Target, BolA-like ATP binding protein from Fokinia: MKKRMTEALLQRFPDAVLSIQEIACDEMHYHISIQTAEFVGKTLLEQHKMVYCTIGEYVGNEVHAVKIKTASPSY
Starting nanobody, numbered sequentially along the chain: QVQLQESGGGLVQAGGSLRLSCAASGSVYALLYSGWYRQAPGKQRELLASINVLDQTYYADSVKDRFTISRDNAKNTVYLQINSLKPEDTAVYYCNSDIAPGESTMEEYWGQGTQVTVSS

Folding the sequences together gives this model.
């Protein structure tokens, strides 16, 4: 599951600096950290929506709980 | 100044129902992720249901079809409807949310817990 989310996120955000960590070794709980230039000028709410939209087909079927931290790149 | 407060717990007979509420107060811009957990004495805390900012939901197999999570963004409140309750559902139920107090920051919050007791 981690690999599939990684592939989906990198396809949507090709410049992303991405980290996905399984928290409980149960394939249920994941923390995602993602940094991409596409977040520049976006609110935190918009950034989170963009990420969940990308991985949404996995939630409730194969991925049970996903917490997200988003960041914009520093220049 | 952001606080989460659970309510709606209590004593109920087997087969009964309760609606738990988790209200976020203070400066709340958005609820980015919310989850309901429970912990019975001597057991580990377990995730029961979650809802994200797109209203995508998850349910643990042990409660699927009996529990429903929902969110009212106007009231900054997350609900857990818990139906067909069994004695093994007896636990303290906790609300957890990732809350943005403003447009650029987020922090994790936990409520104090609400007791649900199911009698046979």
């Amino acid at each position: 599951m981690k690999k599939r989310m990684t592939e989906a996120l990198l396809q949507r955000f090709p410049d992303a600096v991405l980290s996905i960590q399984e928290i409980a070794c149960d394939e249920m709980h994941y923390h995602i950290s993602i940094q991409t230039a596409e977040f520049v000028g976006k609110t935190l709410l918009e950034q989170h929506k963009m990420v969940y939209c990308t991985i949404g087909e996995y939630v409730g079927n194969e991925v049970h709980a996903v917490k997200i931290k988003t960041a914009s790149p520093s220049y | 100044q952001v606080q989460l407060q659970e309510s709606g717990g209590g004593l109920v007979q087997a087969g009964g129902s309760l609606r738990l509420s988790c209200a976020a107060s203070g400066s709340v811009y958005a609820l980015l992720y919310s989850g309901w957990y429970r912990q019975a004495p001597g057991k580990q805390r377990e995730l029961l249901a979650s809802i994200n900012v797109l209203d995508q939901t998850y349910y643990a197999d042990s409660v699927k079809d009996r529990f429903t999570i929902s969110r009212d963004n106007a009231k900054n409140t997350v609900y857990l409807q818990i139906n067909s309750l069994k004695p093994e559902d007896t636990a303290v139920y906790y609300c957890n949310s990732d809350i943005a107090p403003g447009e650029s920051t987020m922090e994790e919050y936990w409520g104090q817990g609400t007791q649900v007791t199911v009698s046979s």

Every structure here is a computed model, and whether a mutation helps or hurts binding is likewise a computed prediction that no experiment has checked.

Once Leu32→Phe + Val53→Gly + Thr57→His are in the sequence, affinity is predicted to be lower than that of the parent, meaning the best design so far. In the parent, Leu32 in CDR1 packs against the target's Leu44, Leu45 and His48, while Val53 in CDR2 covers Leu45, His48, Lys49 and Tyr52. Thr57, also in CDR2, only grazes Val59 and Gly60. The model places none of the three new side chains with confidence. Glycine has no side chain to replace valine's nonpolar surface, which may be part of the loss, but the three changes cannot be separated. The parent stays as it was.

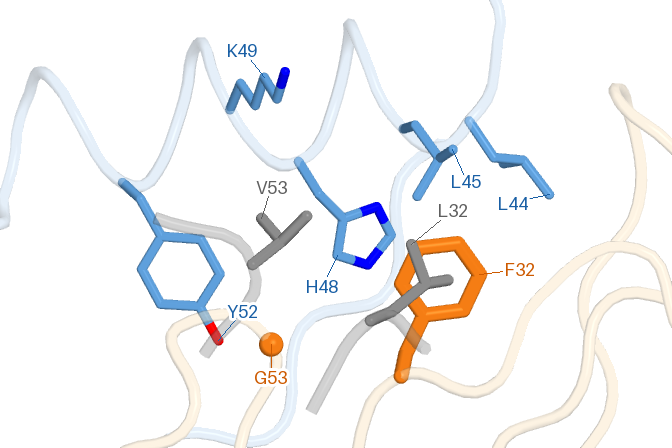
Leu32→Phe and Val53→Gly, with the old side chains in gray, the new ones in orange, and the target's Leu44, Leu45, His48, Lys49 and Tyr52 in blue. In every panel, a dashed line is a polar contact in that particular model; the discussion ignores those that don't recur across predictions.

Note on Tyr58→Thr + Asp98→Tyr + Met106→Thr: together they are predicted to leave affinity for the target as it is. In CDR2, Tyr58 packs on the target's His64; Thr58 keeps that contact, adds Val59 and Gly60, and its side chain hydrogen-bonds to the backbone of His64. In CDR3, Asp98 gives up a salt bridge with the target's Lys67, and Tyr98 packs on that lysine instead. Thr106 packs on Leu44, and its backbone hydrogen-bonds to Lys69. The new contacts plausibly offset the lost charge pairing. The parent is kept.

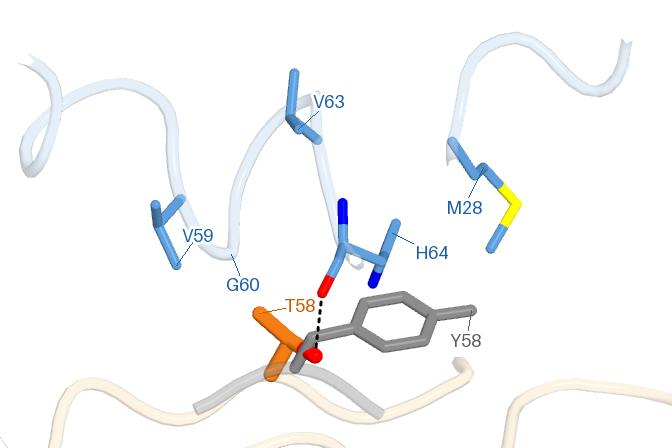
Tyr58→Thr beside the target's Met28, Val59, Gly60, Val63 and His64.

The predicted effect of Tyr33→Asn + Ser104→Asp + Glu108→Asp on binding is negative. Tyr33, in CDR1, packs on the target's Val66 and Lys67. Asn33 loses that packing, though its side chain makes a hydrogen bond to the backbone of Val66. In CDR3, residue 104 brushes Leu44 before and after, and Asp108 preserves the salt bridge that Glu108 makes with Lys67. The clearest change is the aromatic surface lost at position 33, so that is a reasonable suspect, not a proven cause. The parent does not change.

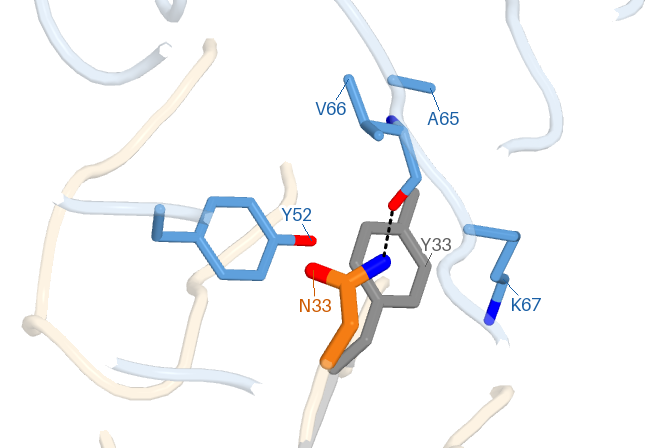
Tyr33→Asn near the target's Tyr52, Ala65, Val66 and Lys67.

The binder bearing Leu32→His + Asp98→Trp is predicted to stick to the target far worse than the parent. Leu32 normally packs on the target's Leu44, Leu45 and His48, and Asp98 pairs its negative charge with Lys67. Neither replacement gets a reliable position in the model. Histidine is more polar than leucine, and tryptophan cannot form a salt bridge, so both swaps plausibly cost something; their shares are unknown. The step is dropped.

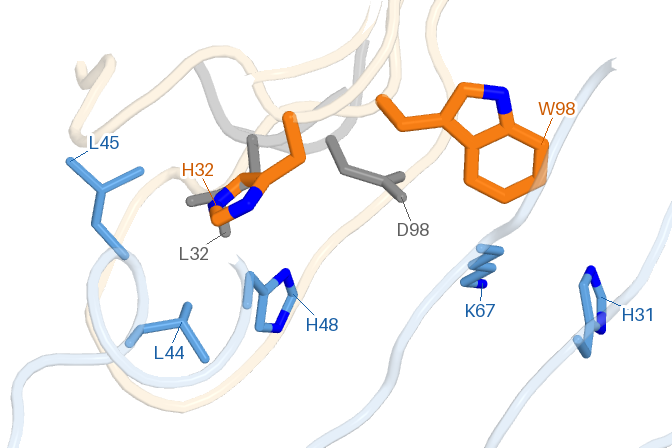
Leu32→His and Asp98→Trp, with the target's His31, Leu44, Leu45, His48 and Lys67.

If Tyr33→Trp + Glu103→Pro are made, the binder is predicted to bind the target equally well. Trp33 still packs on the target's Lys67, but exchanges Val66 for Ala65. In CDR3, Pro103 does what Glu103 did: it packs on Thr43 and shares a backbone-to-backbone hydrogen bond with Leu44. The charge of Glu103 makes no salt bridge in the parent, which may be why losing it matters little. The parent carries on without these mutations.

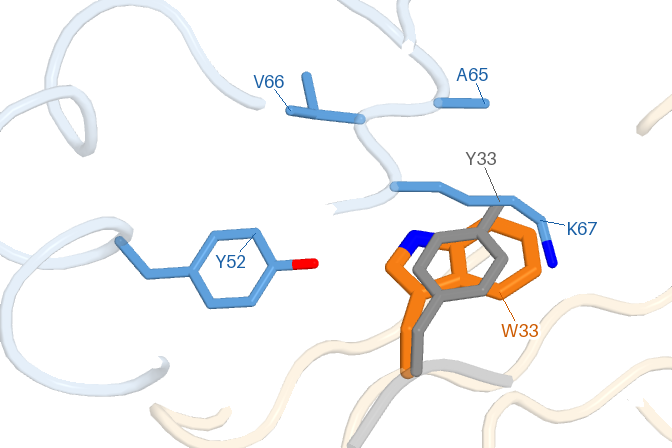
Tyr33→Trp, drawn with the target's Tyr52, Ala65, Val66 and Lys67.

Here is the call for Tyr29→Phe + Tyr33→Trp: predicted binding is flat. Both residues sit in CDR1. Tyr29 lightly touches the target's Thr43 and Leu45, whereas Phe29 packs on Thr43. Trp33 again rests on Ala65 and Lys67 in place of Val66 and Lys67. Nearby, the binder's Leu47 gains contact with His64 and Tyr58 with Gly60. These modest gains do not register as stronger predicted binding, and the contacts do not say why. The parent remains.

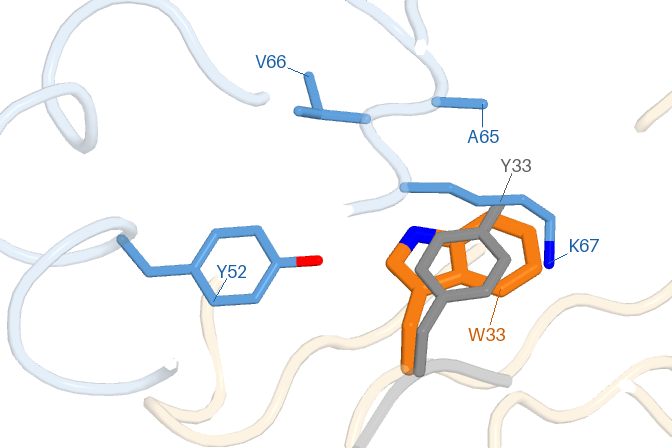
Tyr33→Trp, from the pair with Tyr29→Phe, beside the target's Tyr52, Ala65, Val66 and Lys67.

Once Ala30→Tyr + Glu103→Tyr are in the sequence, affinity is predicted to be unchanged. Ala30, in CDR1, packs on the target's Leu45, and the larger Tyr30 reaches Leu44 as well. In CDR3, Tyr103 moves the other way: it loses the packing on Thr43 and the backbone hydrogen bond with Leu44, leaving only a light touch on Leu44. A gain at one position may be balancing a loss at the other. Neither mutation is carried forward.

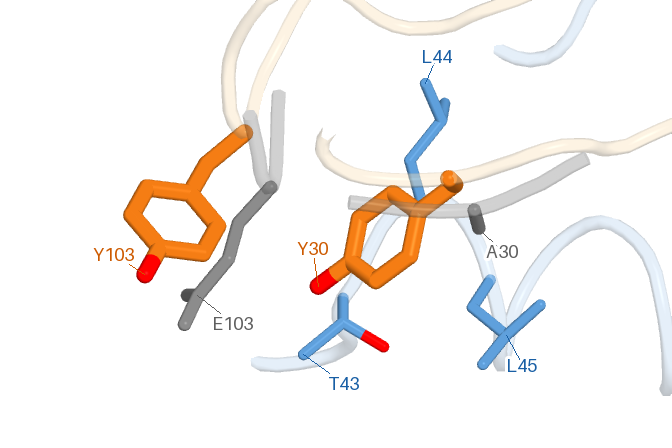
Ala30→Tyr and Glu103→Tyr around the target's Thr43, Leu44 and Leu45.

Note on Leu32→Phe + Asn52→Trp + Leu54→Thr: the set is predicted to weaken affinity for the target. Leu32 packs on the target's Leu44, Leu45 and His48. In CDR2, Asn52 packs on Tyr52, and Leu54 on Lys49, Tyr52 and Cys53. After the change, the model cannot settle any of the three side chains. Trp52 is much bulkier than asparagine and Thr54 more polar than leucine, so either could disturb the fit, but nothing here isolates one. The parent stands.

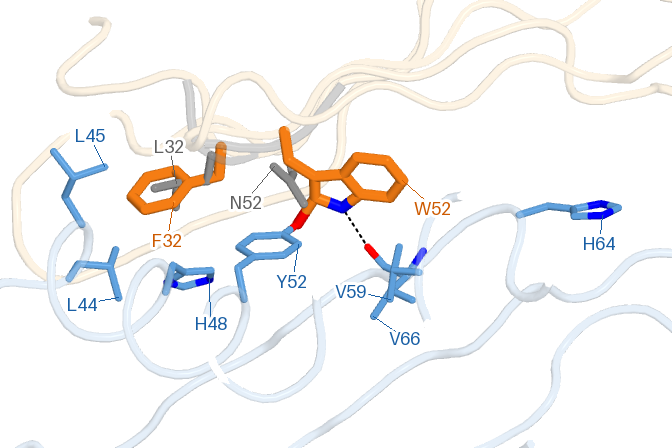
Leu32→Phe and Asn52→Trp, with the target's Leu44, Leu45, His48, Tyr52, Val59, His64 and Val66.

The predicted effect of Leu54→Trp + Tyr58→Ser on binding is neutral. Trp54 keeps packing on the target's Lys49 and Tyr52, loses Cys53, and gains a side-chain hydrogen bond to the backbone of Lys49. Ser58 still packs on His64 and now hydrogen-bonds to its backbone. The binder's Leu47 picks up His64 and Ala65, while Val53 lets go of His48. New polar contacts may compensate for the nonpolar surface given up. The parent is unchanged.

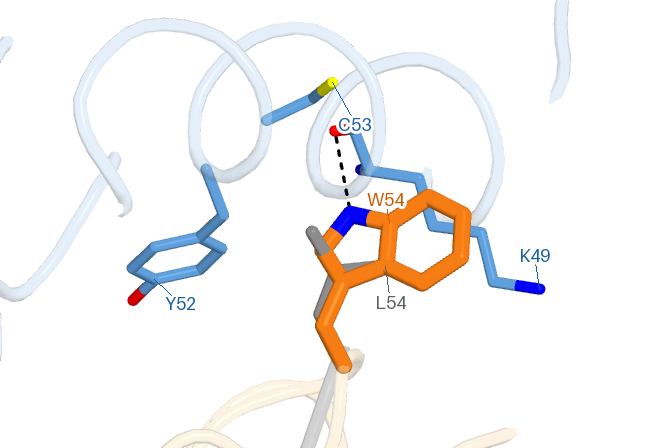
Leu54→Trp against the target's Lys49, Tyr52 and Cys53.

The binder bearing Tyr29→Phe + Gly102→Thr is predicted to stick to the target better than the parent. Phe29 turns Tyr29's light touch into packing on the target's Thr43. Residue 102, in CDR3, has no steady contact with the target before or after. Phenylalanine lacks tyrosine's polar hydroxyl, which may suit this spot. Yet the same mutation paired with Tyr33→Trp came out flat, so the contacts do not fully explain the gain. Phe29 and Thr102 both join the parent.

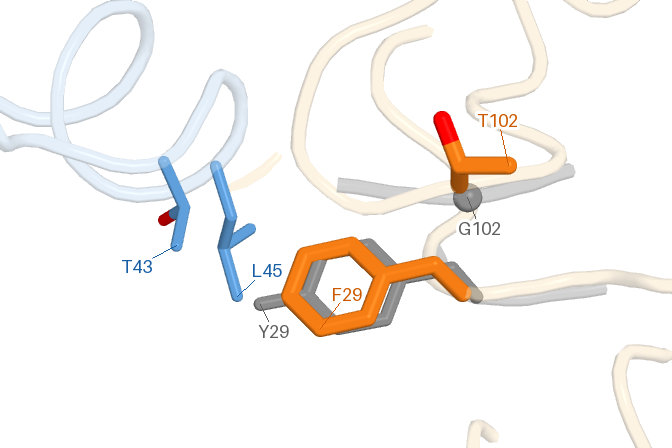
Tyr29→Phe and Gly102→Thr, with the target's Thr43 and Leu45.

If Tyr33→Trp + Ser50→Asn are made, the binder is predicted to bind the target better. In the updated parent, Tyr33 packs on the target's Lys67, and Trp33 does the same. In CDR2, Ser50 hardly reaches His64, whereas the side chain of Asn50 hydrogen-bonds to that residue's backbone. Phe29 also gains Leu45. Trp33 was neutral in two earlier pairings, so the new polar contact from Asn50 is a likely contributor, though no variant tests it alone. Trp33 and Asn50 carry forward.

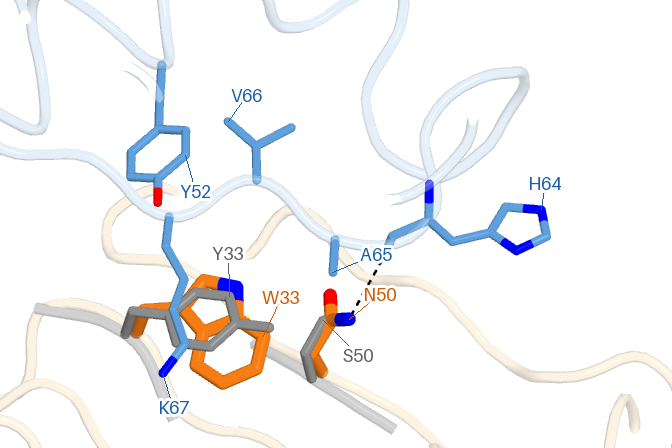
Tyr33→Trp and Ser50→Asn near the target's Tyr52, His64, Ala65, Val66 and Lys67.

Here is the call for Gln56→Met + Thr105→Val: predicted binding is flat. Gln56, in CDR2, packs on the target's Val59; Met56 keeps that contact and adds Tyr52 and Gly56. Residue 105, in CDR3, merely skims Leu44 in both versions. Methionine's nonpolar side chain makes more contacts here, but they bring no predicted gain, and the model does not show why. The parent keeps Gln56 and Thr105.

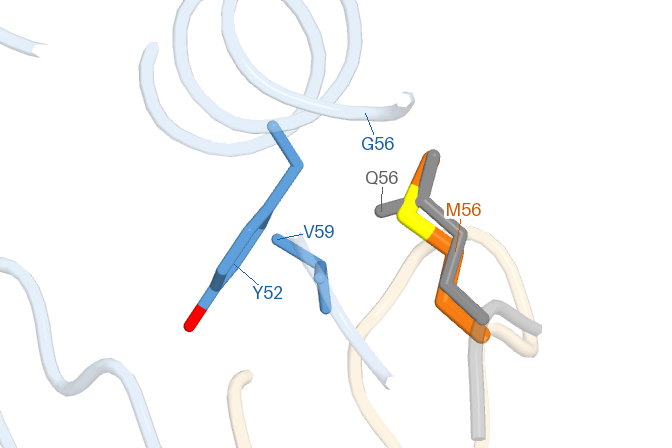
Gln56→Met beside the target's Tyr52, Gly56 and Val59.

Once Glu103→Pro + Thr105→Val are in the sequence, affinity is predicted to be unchanged. Pro103 again matches Glu103, packing on the target's Thr43 and keeping the backbone-to-backbone hydrogen bond with Leu44. Val105 touches Leu44 as faintly as Thr105 does. With the contacts essentially the same, a neutral prediction is unsurprising. The parent is retained.

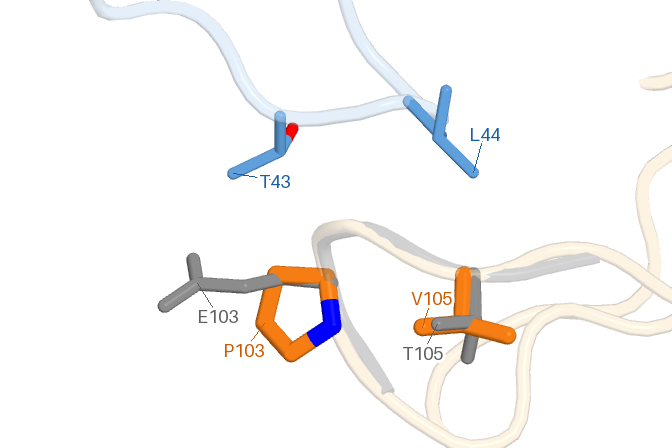
Glu103→Pro and Thr105→Val, with the target's Thr43 and Leu44.

Note on Leu32→Thr + Leu54→Ile + Gln56→Leu: the trio is predicted to weaken affinity for the target. Leu32 packs on the target's Leu45 and His48 in this parent, and Thr32 retains only His48. Ile54 repeats all of Leu54's contacts with Lys49, Tyr52 and Cys53, while Leu56 adds Gly56 to Val59. Elsewhere, Met106 gains Leu44 and His48, but Phe29 loses Leu45. The smaller, more polar threonine covering less of the leucine patch is one plausible cause. None of the three is kept.

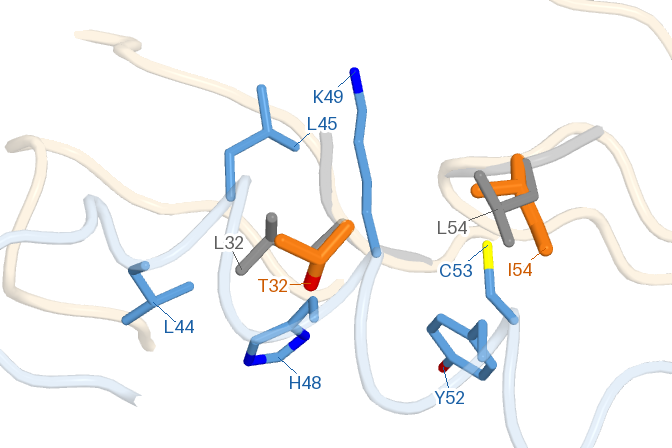
Leu32→Thr and Leu54→Ile around the target's Leu44, Leu45, His48, Lys49, Tyr52 and Cys53.

The predicted effect of Gln56→Met + Glu103→Pro on binding is neutral. Met56 packs on the target's Gly56 as well as Val59, the one residue Gln56 packs on. Pro103 once more preserves the packing on Thr43 and the backbone hydrogen bond with Leu44. Both positions appear tolerant of these particular replacements, perhaps because the existing contacts survive. The parent goes on unaltered.

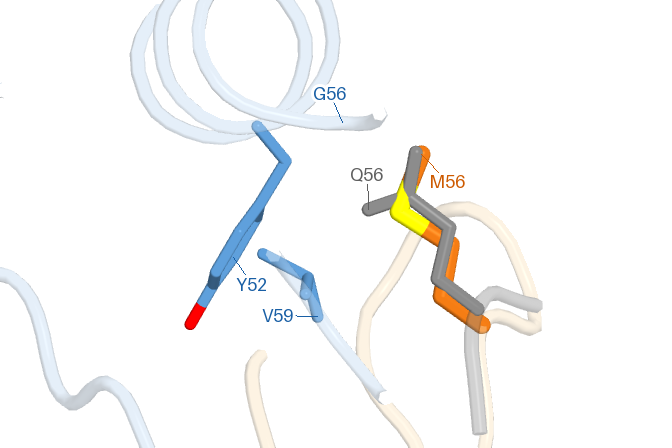
Gln56→Met, with the target's Tyr52, Gly56 and Val59.

The binder bearing Thr57→Ser + Tyr58→Trp + Ser104→Thr is predicted to stick to the target better than the parent. Tyr58 packs on the target's Gly60 and His64 and hydrogen-bonds to His64. Trp58 gives up that hydrogen bond but packs on Tyr52, Val59, Val63, His64 and Val66. Residues 57 and 104 make little or no contact in either version. Some contacts fade, including the hydrogen bond from Asn96 to Lys67, while the side chain of Trp33 gains one to the backbone of Val66. Tryptophan's larger aromatic surface is the likeliest source of the gain, though it was not tested alone. Ser57, Trp58 and Thr104 enter the parent.

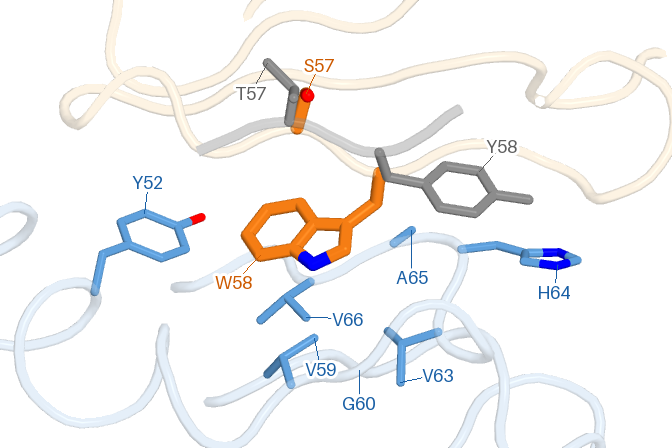
Tyr58→Trp and Thr57→Ser among the target's Tyr52, Val59, Gly60, Val63, His64, Ala65 and Val66.

If Leu54→Ile + Tyr59→Met are made, the binder is predicted to bind the target worse. Ile54 again keeps the contacts with the target's Lys49, Tyr52 and Cys53. Tyr59, at the end of CDR2, brushes Val63 and His64; Met59 has no steady contact. Around them, Trp58 loses Tyr52 and Val59, and Trp33 loses its hydrogen bond to the backbone of Val66. This weakening of the neighboring tryptophans fits the predicted drop, but which mutation causes it is unclear. The parent holds.

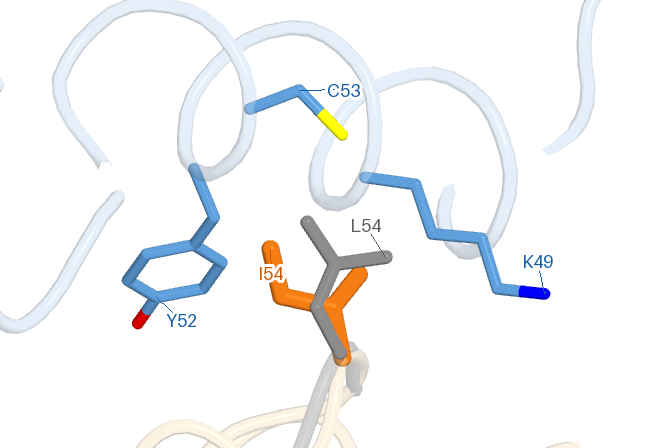
Leu54→Ile beside the target's Lys49, Tyr52 and Cys53.

Here is the call for Gln56→Trp + Asp98→Phe: predicted binding is far down. Gln56 only skims the target's Tyr52 and Gly56 in this parent, and Trp56 packs on Gly56. Phe98 packs on Lys67 but cannot keep the salt bridge made by Asp98. Phe29 also loses Leu45, Asn50 loses Ala65 and Leu54 loses Cys53. Losing the charge pairing may contribute, although Asp98→Tyr was neutral in its own, different set. The parent keeps both original residues.

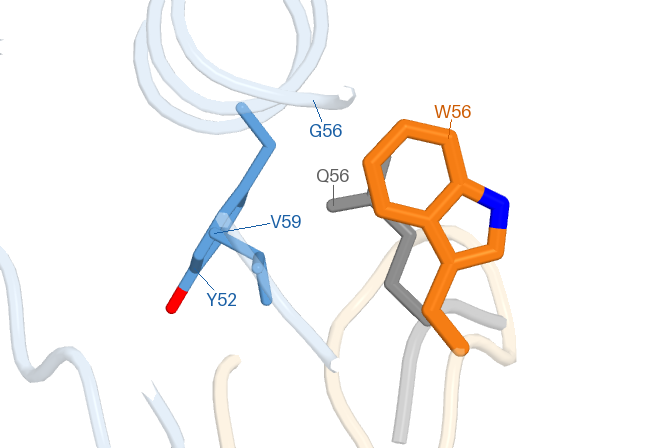
Gln56→Trp near the target's Tyr52, Gly56 and Val59.

Once Asn52→Phe + Trp58→Asn are in the sequence, affinity is predicted to be far lower. Asn52 packs on the target's Tyr52, and Trp58 spans Tyr52, Val59, Val63, His64 and Val66. The model gives neither new side chain a dependable position. Asparagine is small and polar and cannot replace tryptophan's broad aromatic surface, a likely part of the loss, but Phe52 changes at the same time. The parent is left intact.

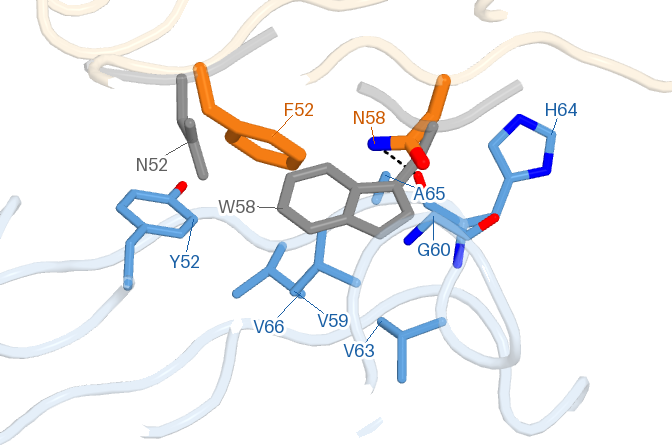
Trp58→Asn and Asn52→Phe, with the target's Tyr52, Val59, Gly60, Val63, His64, Ala65 and Val66.

The best design overall is therefore the parent that carries Phe29, Trp33, Asn50, Ser57, Trp58, Thr102 and Thr104. It is predicted to bind far better than the starting nanobody, and its modelled interface is moderately confident.

Final nanobody: QVQLQESGGGLVQAGGSLRLSCAASGSVFALLWSGWYRQAPGKQRELLANINVLDQSWYADSVKDRFTISRDNAKNTVYLQINSLKPEDTAVYYCNSDIAPTETTMEEYWGQGTQVTVSS

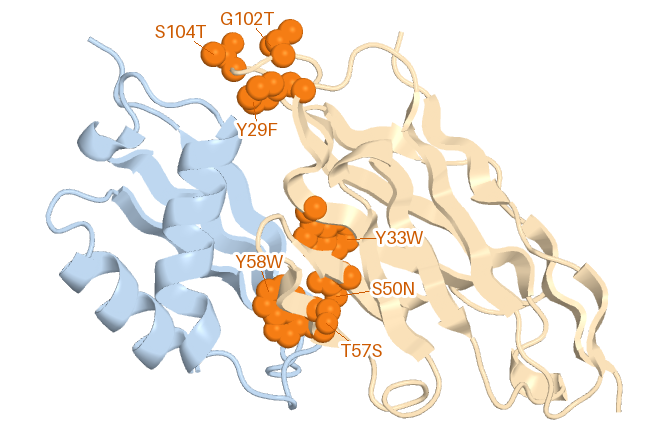
The whole final complex, with the target in pale blue, the binder in pale orange, and the side chains that differ from the start as orange spheres.

What do the predictions favor against this target? Around the target's Leu44, Leu45 and His48, they favor nonpolar side chains in CDR1: Leu32 above all, with Phe29 and Ala30 beside it. Phenylalanine, histidine and threonine at position 32 all appear in designs predicted to be weaker, though always with other mutations. Val53 and Leu54 extend this surface over Lys49, Tyr52 and Cys53. Position 54 tolerates tryptophan in one neutral pair, while isoleucine appears in two weaker designs despite keeping its contacts.

Along the target's Val59 to Lys67 stretch, the predictions favor broad aromatics, with Trp58 the strongest case and Trp33 a softer one. Asn50 adds a polar contact to the backbone of His64. Threonine and serine were neutral replacements for the original Tyr58, but asparagine in place of Trp58 came with a large predicted loss. Asn52 is best left alone, since both bulky aromatics tried there lost a clear position in weaker designs.

Lys67 calls for negative charge, supplied by Asp98 and Glu108. Replacing Asp98 with tryptophan or phenylalanine accompanied large predicted losses, although tyrosine was neutral in its set. Position 103 is forgiving: proline keeps its contacts, and even tyrosine was neutral in combination. Position 56 accepts methionine without predicted benefit. What to avoid, then, is polar or oversized replacements at Leu32, loss of aromatic surface at positions 33 and 58, and neutral residues opposite Lys67. Because nearly every lesson comes from mutations made together, single-mutation tests would be the way to confirm each one.